A lysine stands out at this site, a positive charge in a loop directly after a methionine and an isoleucine. It belongs to the target, a coenzyme Q-binding protein COQ10 START domain-containing protein from Bdellovibrionota.

Target sequence: MASATKTVTMKAPAEKIYQVLRDYEAYSEFMDGVTSVKVISESGNETKAEYSINMIKKFSYVLNLVHEENKSIKWSFVEGDIFSVNSGSWELSDNGDGTTEVVYSVEVDIKVRMMGAGMITKKLTEVQLPILLNSVEKRAQNL

Starting minibinder, 87 residues: GKKEKEKALKEYKEFIVGAAVEALKEFVKEKGIEISEKEIEKLVRKLYDKYEEDITKNPGWGIFAFQLLFLVVFEEIEEIAKKRKNQ

In silico complex, binder last:
């Protein structure tokens, strides 16, 4: 089990950040390793989407995503290759001054049991998540 | 700057390699696979280097990239173990 949570203030209103995050099929334009995302179905505030990945290995999986407009996107694993757990959330709190507090949480586990994932989580938070969050911020600022 | 970024990437590599070696040592012991720590480290470094762009270019995938690296290294270890049984 590997998990990470990161909180940042993005210099964009929540509406623009949400537009980036909610446009699931556009992820291949700014997230390297994602070759495509295909919306399978939508019903109310729920979307099932198939993610095709080419990073280290080629694989695909289906997530169920639940959105609340301008406030959050939460997902969980439906089926697919590799994963036993894949869940997380984007939570947005608009500050009212052109900035937004964003909490990103992710939890993943693969079908092969691993030990020591806690140490990786700490390093991920310190080094890697800020770069992802900056990419989302930059895209939101250019909408 | 650039010097701090290069230092961070080197430290990241050594941390990931170290974590993967320790995790694989525990996993192969649990599975009863005979392989030395030196052999494990050699495989981890080989496959880290092979996939370094994926591991570092896509930092939002870091937890996931580590888990995938672990998986591909373990697949190599299993192949080695099969060959040793078939000698």
């Amino acid at each position: 089990m590997a998990s990470a949570t990161k909180t940042v203030t993005m210099k964009a209103p929540a509406e623009k950040i949400y537009q980036v995050l909610r446009d699931y099929e556009a992820y291949s334009e700014f997230m390297d390793g994602v070759t495509s995302v295909k919306v399978i179905s939508e019903s109310g505030n729920e979307t099932k989407a198939e993610y095709s990945i080419n990073m280290i290995k080629k694989f695909s999986y289906v997530l169920n995503l639940v959105h609340e407009e301008n406030k959050s996107i939460k997902w969980s694993f439906v089926e697919g290759d590799i994963f036993s757990v894949n869940s997380g959330s984007w939570e947005l709190s608009d500050n009212g001054d052109g900035t937004t507090e964003v909490v990103y949480s992710v939890e993943v586990d693969i079908k092969v049991r691993m030990m020591g994932a806690g140490m990786i989580t700490k390093k991920l938070t310190e080094v890697q998540l800020p770069i992802l969050l900056n990419s989302v911020e930059k895209r939101a600022q250019n909408l | 700057g650039k010097k701090e970024k290069e230092k961070a990437l080197k430290e990241y590599k050594e941390f990931i390699v170290g974590a993967a070696v320790e995790a694989l040592k525990e996993f192969v012991k649990e599975k009863g696979i005979e392989i030395s720590e030196k052999e494990i480290e050699k495989l981890v470094r080989k496959l880290y280097d092979k996939y370094e762009e994926d591991i570092t270019k896509n930092p939002g995938w870091g937890i996931f990239a580590f888990q995938l690296l672990f998986l591909v290294v373990f697949e190599e270890i299993e192949e080695i173990a099969k060959k040793r049984k078939n000698q």

Nothing here is measured in a laboratory: every structure and outcome is a computed prediction. Each variant is made from, and compared with, the best design so far, called the reference. Residues are the binder's unless marked as the target's.

Y12D/D54V/A65F alters helices 1, 2 and 3 of the starting design, which cannot be placed reliably on the target. This variant is predicted to bind worse. Its placement is also uncertain, so contacts cannot explain the result.

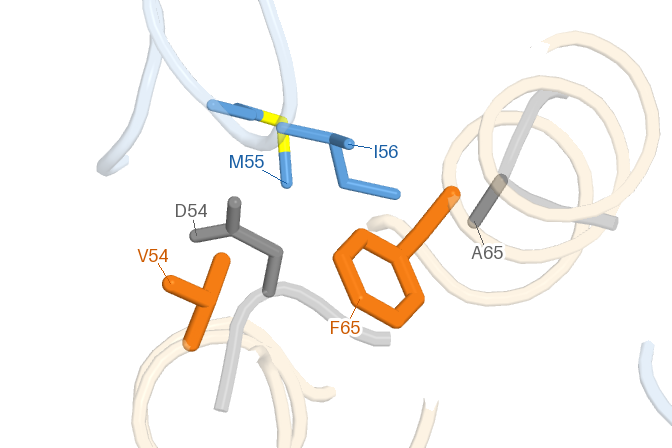
D54V and A65F near target M55 and I56, with old side chains gray, new ones orange and target residues blue. Each close-up shows one of several predicted models, with close polar atoms joined by dashes; the description keeps to bonds found in a majority of the models.

F64L replaces a helix 3 phenylalanine whose contacts are likewise unknown. The model suggests that it enhances recognition, and the variant becomes the reference. The binder now takes a defined position, with L64 against target M55 and F83. Leucine probably fits where the larger, rigid ring does not.

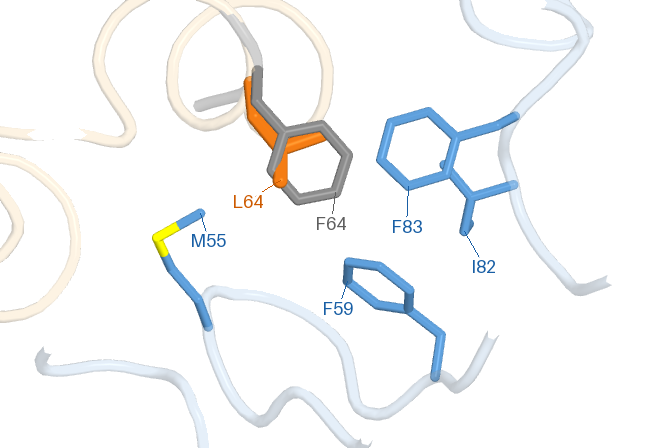
F64L among target M55, F59, I82 and F83.

W61Y changes a loop tryptophan that touches target M31, V34, I53 and M55 and hydrogen-bonds to the backbone of target D32. The variant shows essentially no change in computed affinity, and W61 stays. Tyrosine loses the hydrogen bond but contacts target M31, D32, V34 and M55, so either aromatic ring seems able to cover this patch.

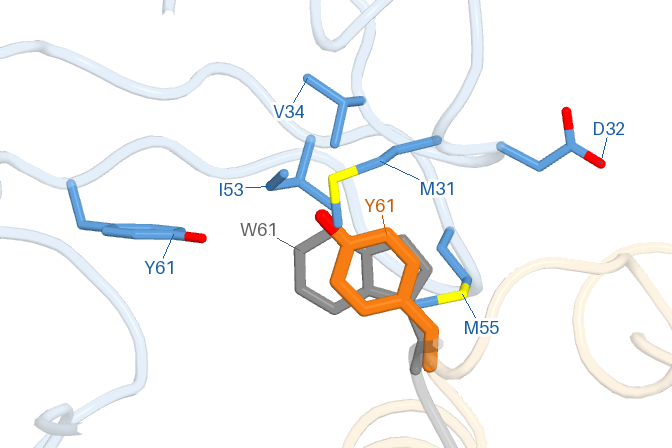
W61Y with target M31, D32, V34, I53 and M55.

F27K/P59Y replaces a helix 1 phenylalanine lying against target V112 and R113, and a loop proline resting on target I131. The variant is a stronger predicted binder and becomes the reference. K27 hydrogen-bonds to the backbone of target R113, while Y59 meets target D32. This comparison alone cannot separate their contributions.

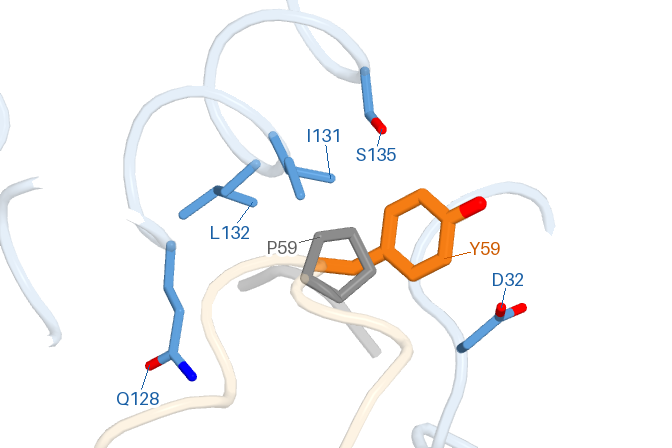
P59Y near target D32, Q128 and I131.

Y59P restores proline in place of the tyrosine touching target D32. The modelled effect on binding is neutral, and the reference keeps Y59. Proline returns to target I131. The preceding gain therefore probably comes from K27, whose amine suits an exposed backbone carbonyl.

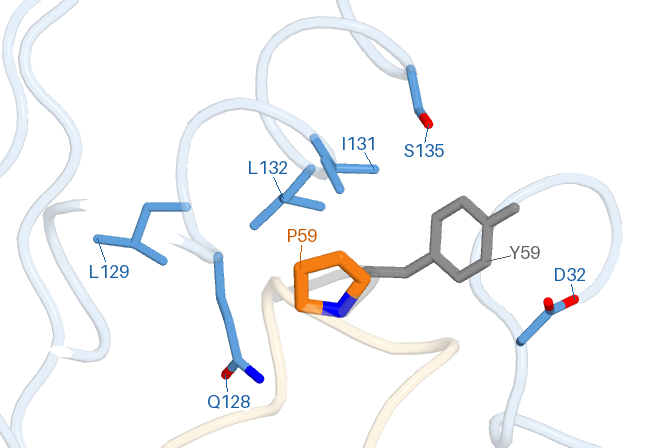
Y59P near target D32, Q128 and I131.

G62A adds a methyl group in helix 3, where glycine only grazes target L124 and Q128. Predicted affinity rises, and the mutation is carried forward. A62 rests on target L124, and its backbone hydrogen-bonds to target Q128, which loses its bond to the binder's Y12. Alanine may both fill a small gap and steady the helix.

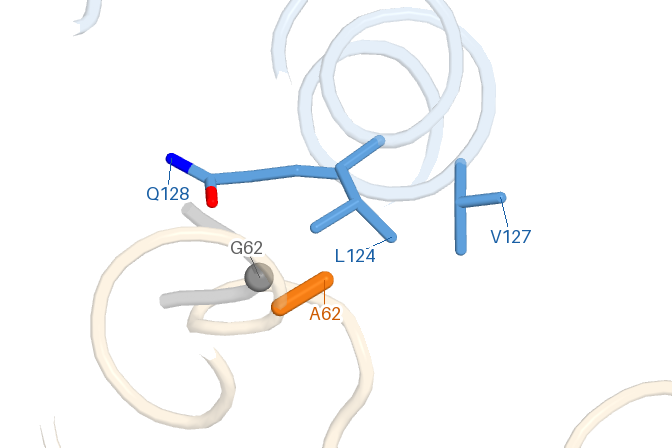
G62A beside target L124, V127 and Q128.

L68V shortens a helix 3 leucine nestled among target M55, I56, F59 and I82. The variant is expected to bind far worse. Valine keeps the other partners but no longer reaches target I82, suggesting that this hydrophobic pocket needs leucine's length.

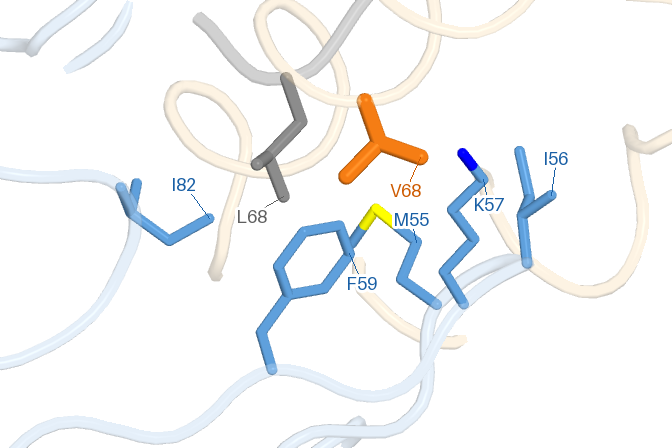
L68V among target M55, I56, F59 and I82.

E75R reverses the charge of a helix 3 glutamate that forms a salt bridge with the loop lysine, target K57. The model suggests that it greatly hinders recognition. Arginine puts a positive charge next to that lysine, probably turning attraction into repulsion.

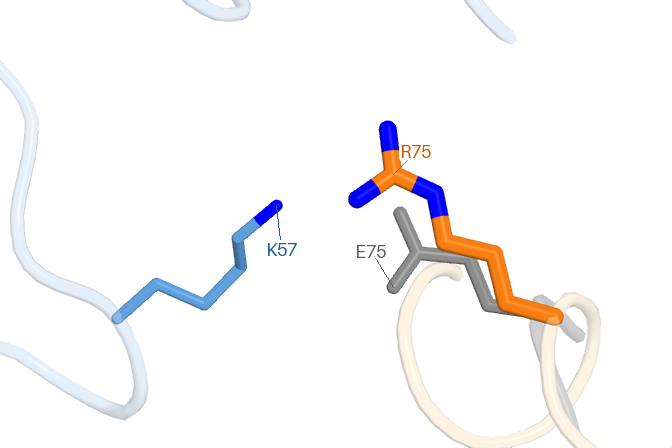
E75R beside target K57.

L64I/V72Q changes two helix 3 residues: L64 contacts target M55 and F83, and V72 contacts target I56 and K57. The variant shows a large loss in computed affinity. I64 adds target I82 to its partners, while Q72 loses target K57. Isoleucine's branching near the backbone or glutamine's polarity could be responsible.

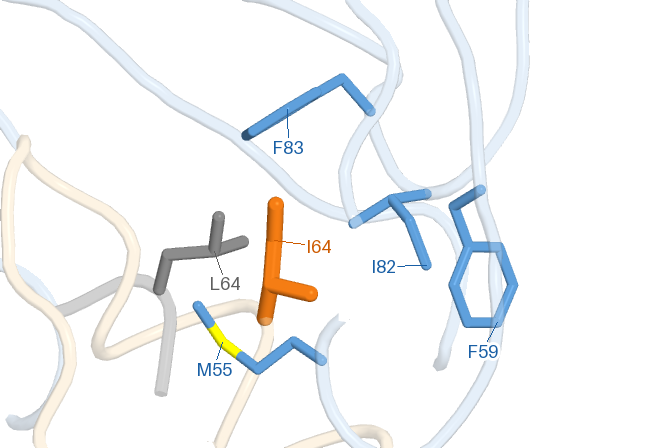
L64I among target M55, F59, I82 and F83.

K57Y/L71V alters the binder's own K57, in helix 2 and just brushing target D32, along with L71, in helix 3 against target K57 and V112. The variant is a much weaker predicted binder than the reference. Y57 remains peripheral, and V71 retains only target V112. Lost reach at position 71 is plausible as the cause, though neither mutation is tested alone.

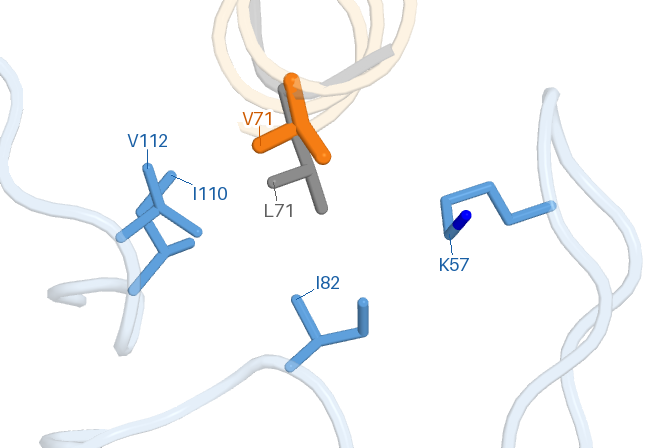
L71V with target K57, I82, I110 and V112.

Y59P/A65L/Q67M replaces the loop tyrosine, now against target V127 and I131, and two helix 3 residues: A65, on target M55, and Q67, on target I110 and M114. The modelled effect on binding is favorable, and all three mutations enter the reference. P59 touches target I131, L65 adds target I56, and M67 adds target V108. Since Y59P is neutral in the earlier comparison, the gain likely reflects fuller hydrophobic packing at 65, 67 or both.

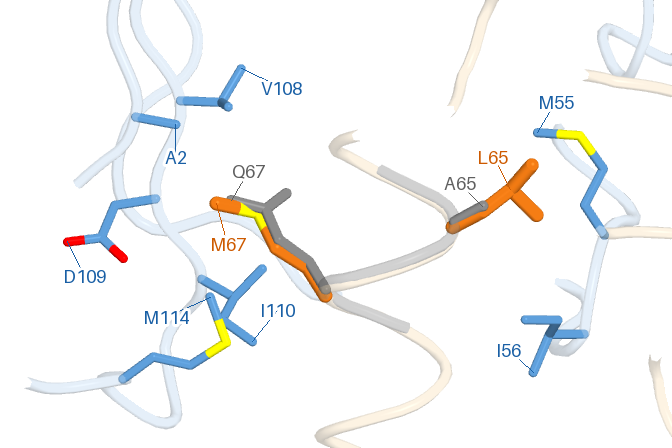
Q67M and A65L with target M55, I56, V108, I110 and M114.

M67V shortens the methionine that spans target V108, I110 and M114. Predicted affinity falls sharply. Valine touches only target I110, so hydrophobicity without length appears insufficient here.

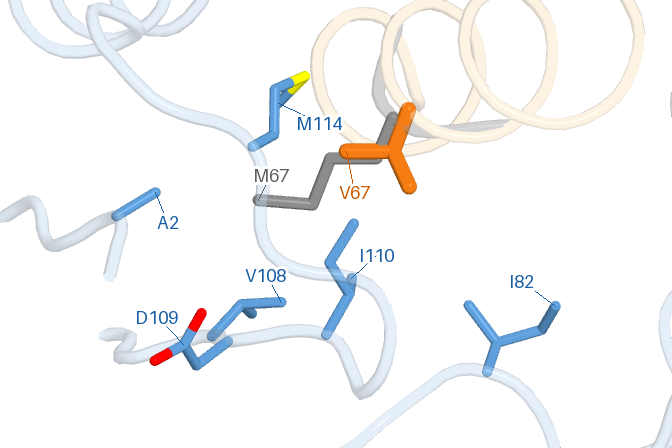
M67V near target V108, I110 and M114.

L65F puts a ring where leucine lies against target M55 and I56. The variant is predicted to bind worse. Phenylalanine keeps both partners, but contacts shift elsewhere: new hydrogen bonds form, while A62 leaves target L124 and L71 leaves target K57. The extra bulk may disturb the seating of helix 3.

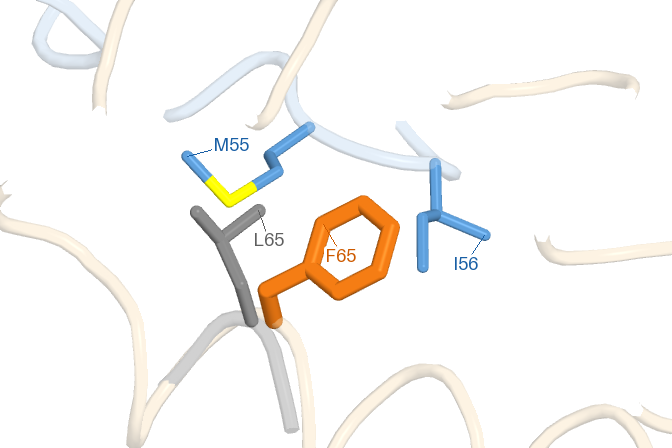
L65F beside target M55 and I56.

M67R introduces a charge where methionine meets target V108, I110 and M114. The model suggests that it severely hinders recognition. The binder can no longer be placed reliably, probably because burying a charge among these nonpolar groups is costly.

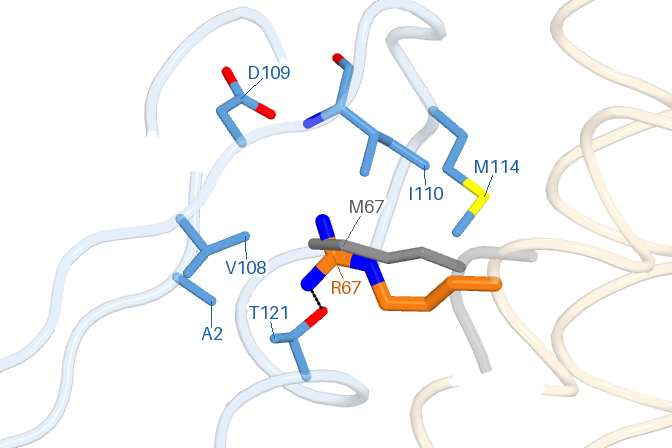
M67R near target V108, D109, I110 and M114.

M67K/L68W/L69V changes that same methionine, L68 in its pocket of target I56, F59 and I82, and L69, which only skims target I56. The variant shows a large loss in computed affinity. No dependable arrangement emerges. Buried charge at 67 and crowding at 68 are both plausible causes, but the mutations are not separated.

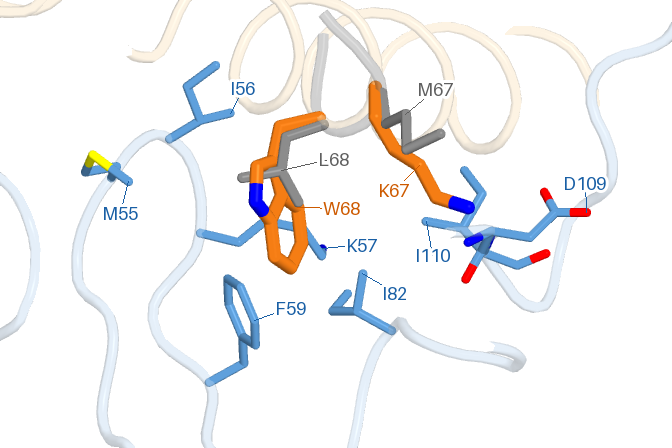
M67K and L68W, laid onto the reference's pose, with target I56, F59, I82 and I110.

F70R/F74W replaces two helix 3 phenylalanines that cover target M114 and V112, respectively. The variant is a far weaker predicted binder. Its position is too uncertain to assign contacts, and the cause could be charge at 70, bulk at 74 or both.

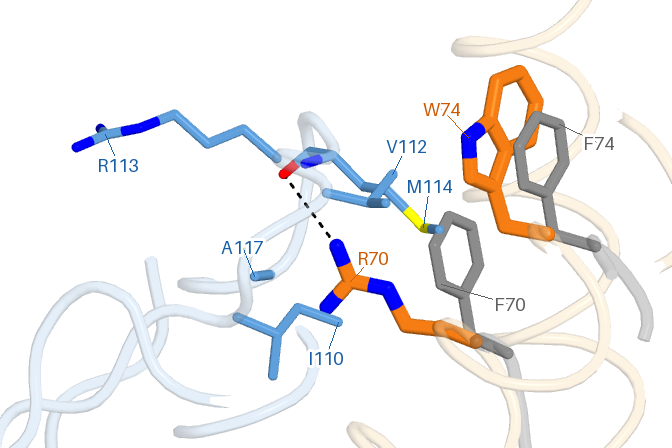
F70R and F74W near target V112, R113 and M114.

F70E exchanges the ring on target M114 for an acidic side chain. The modelled effect on binding is strongly detrimental. Again the binder finds no settled position. With both charged replacements appearing in poor variants, the likely need at 70 is a nonpolar cover for the target's methionine.

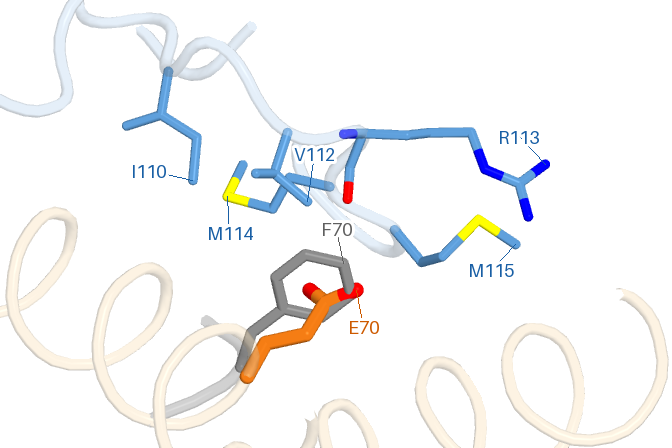
F70E near target V112, R113 and M114.

The best design overall is the reference established by Y59P/A65L/Q67M. It differs from the start by F27K/G62A/F64L/A65L/Q67M and is predicted to bind far better, through a confidently modelled interface.

Final sequence: GKKEKEKALKEYKEFIVGAAVEALKEKVKEKGIEISEKEIEKLVRKLYDKYEEDITKNPGWAILLFMLLFLVVFEEIEEIAKKRKNQ

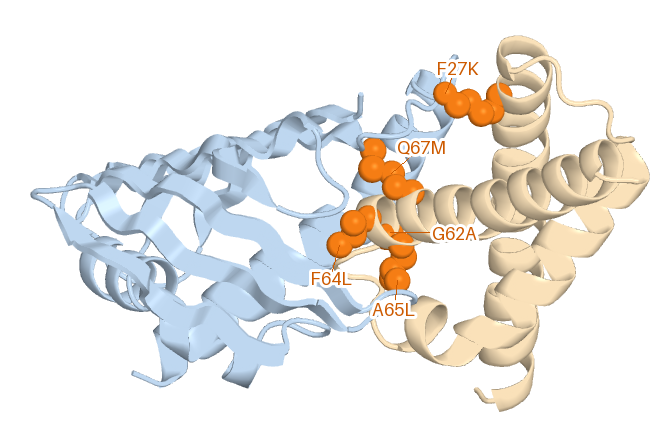
The final complex, with the target pale blue, the binder pale orange and side chains that differ from the start as orange spheres.

The predictions favor a binder whose helix 3 presents a hydrophobic face of closely matched side chains. This means alanine at 62 against target L124, leucines at 64, 65 and 68 against target M55, I56, F59, I82 and F83, a long uncharged methionine at 67 reaching target V108, and phenylalanine at 70 over target M114. L71, V72 and F74 extend that face, although they are varied only alongside other mutations.

Around this core, the predictions favor glutamate at 75 to pair with target K57, and probably lysine at 27 for the backbone of target R113. The binder's loop is more tolerant, accepting proline or tyrosine at 59 and tryptophan or tyrosine at 61. The choices to avoid are charge at 67 or 70, a positive residue at 75, short valines at 67 or 68, and phenylalanine at 64 or 65.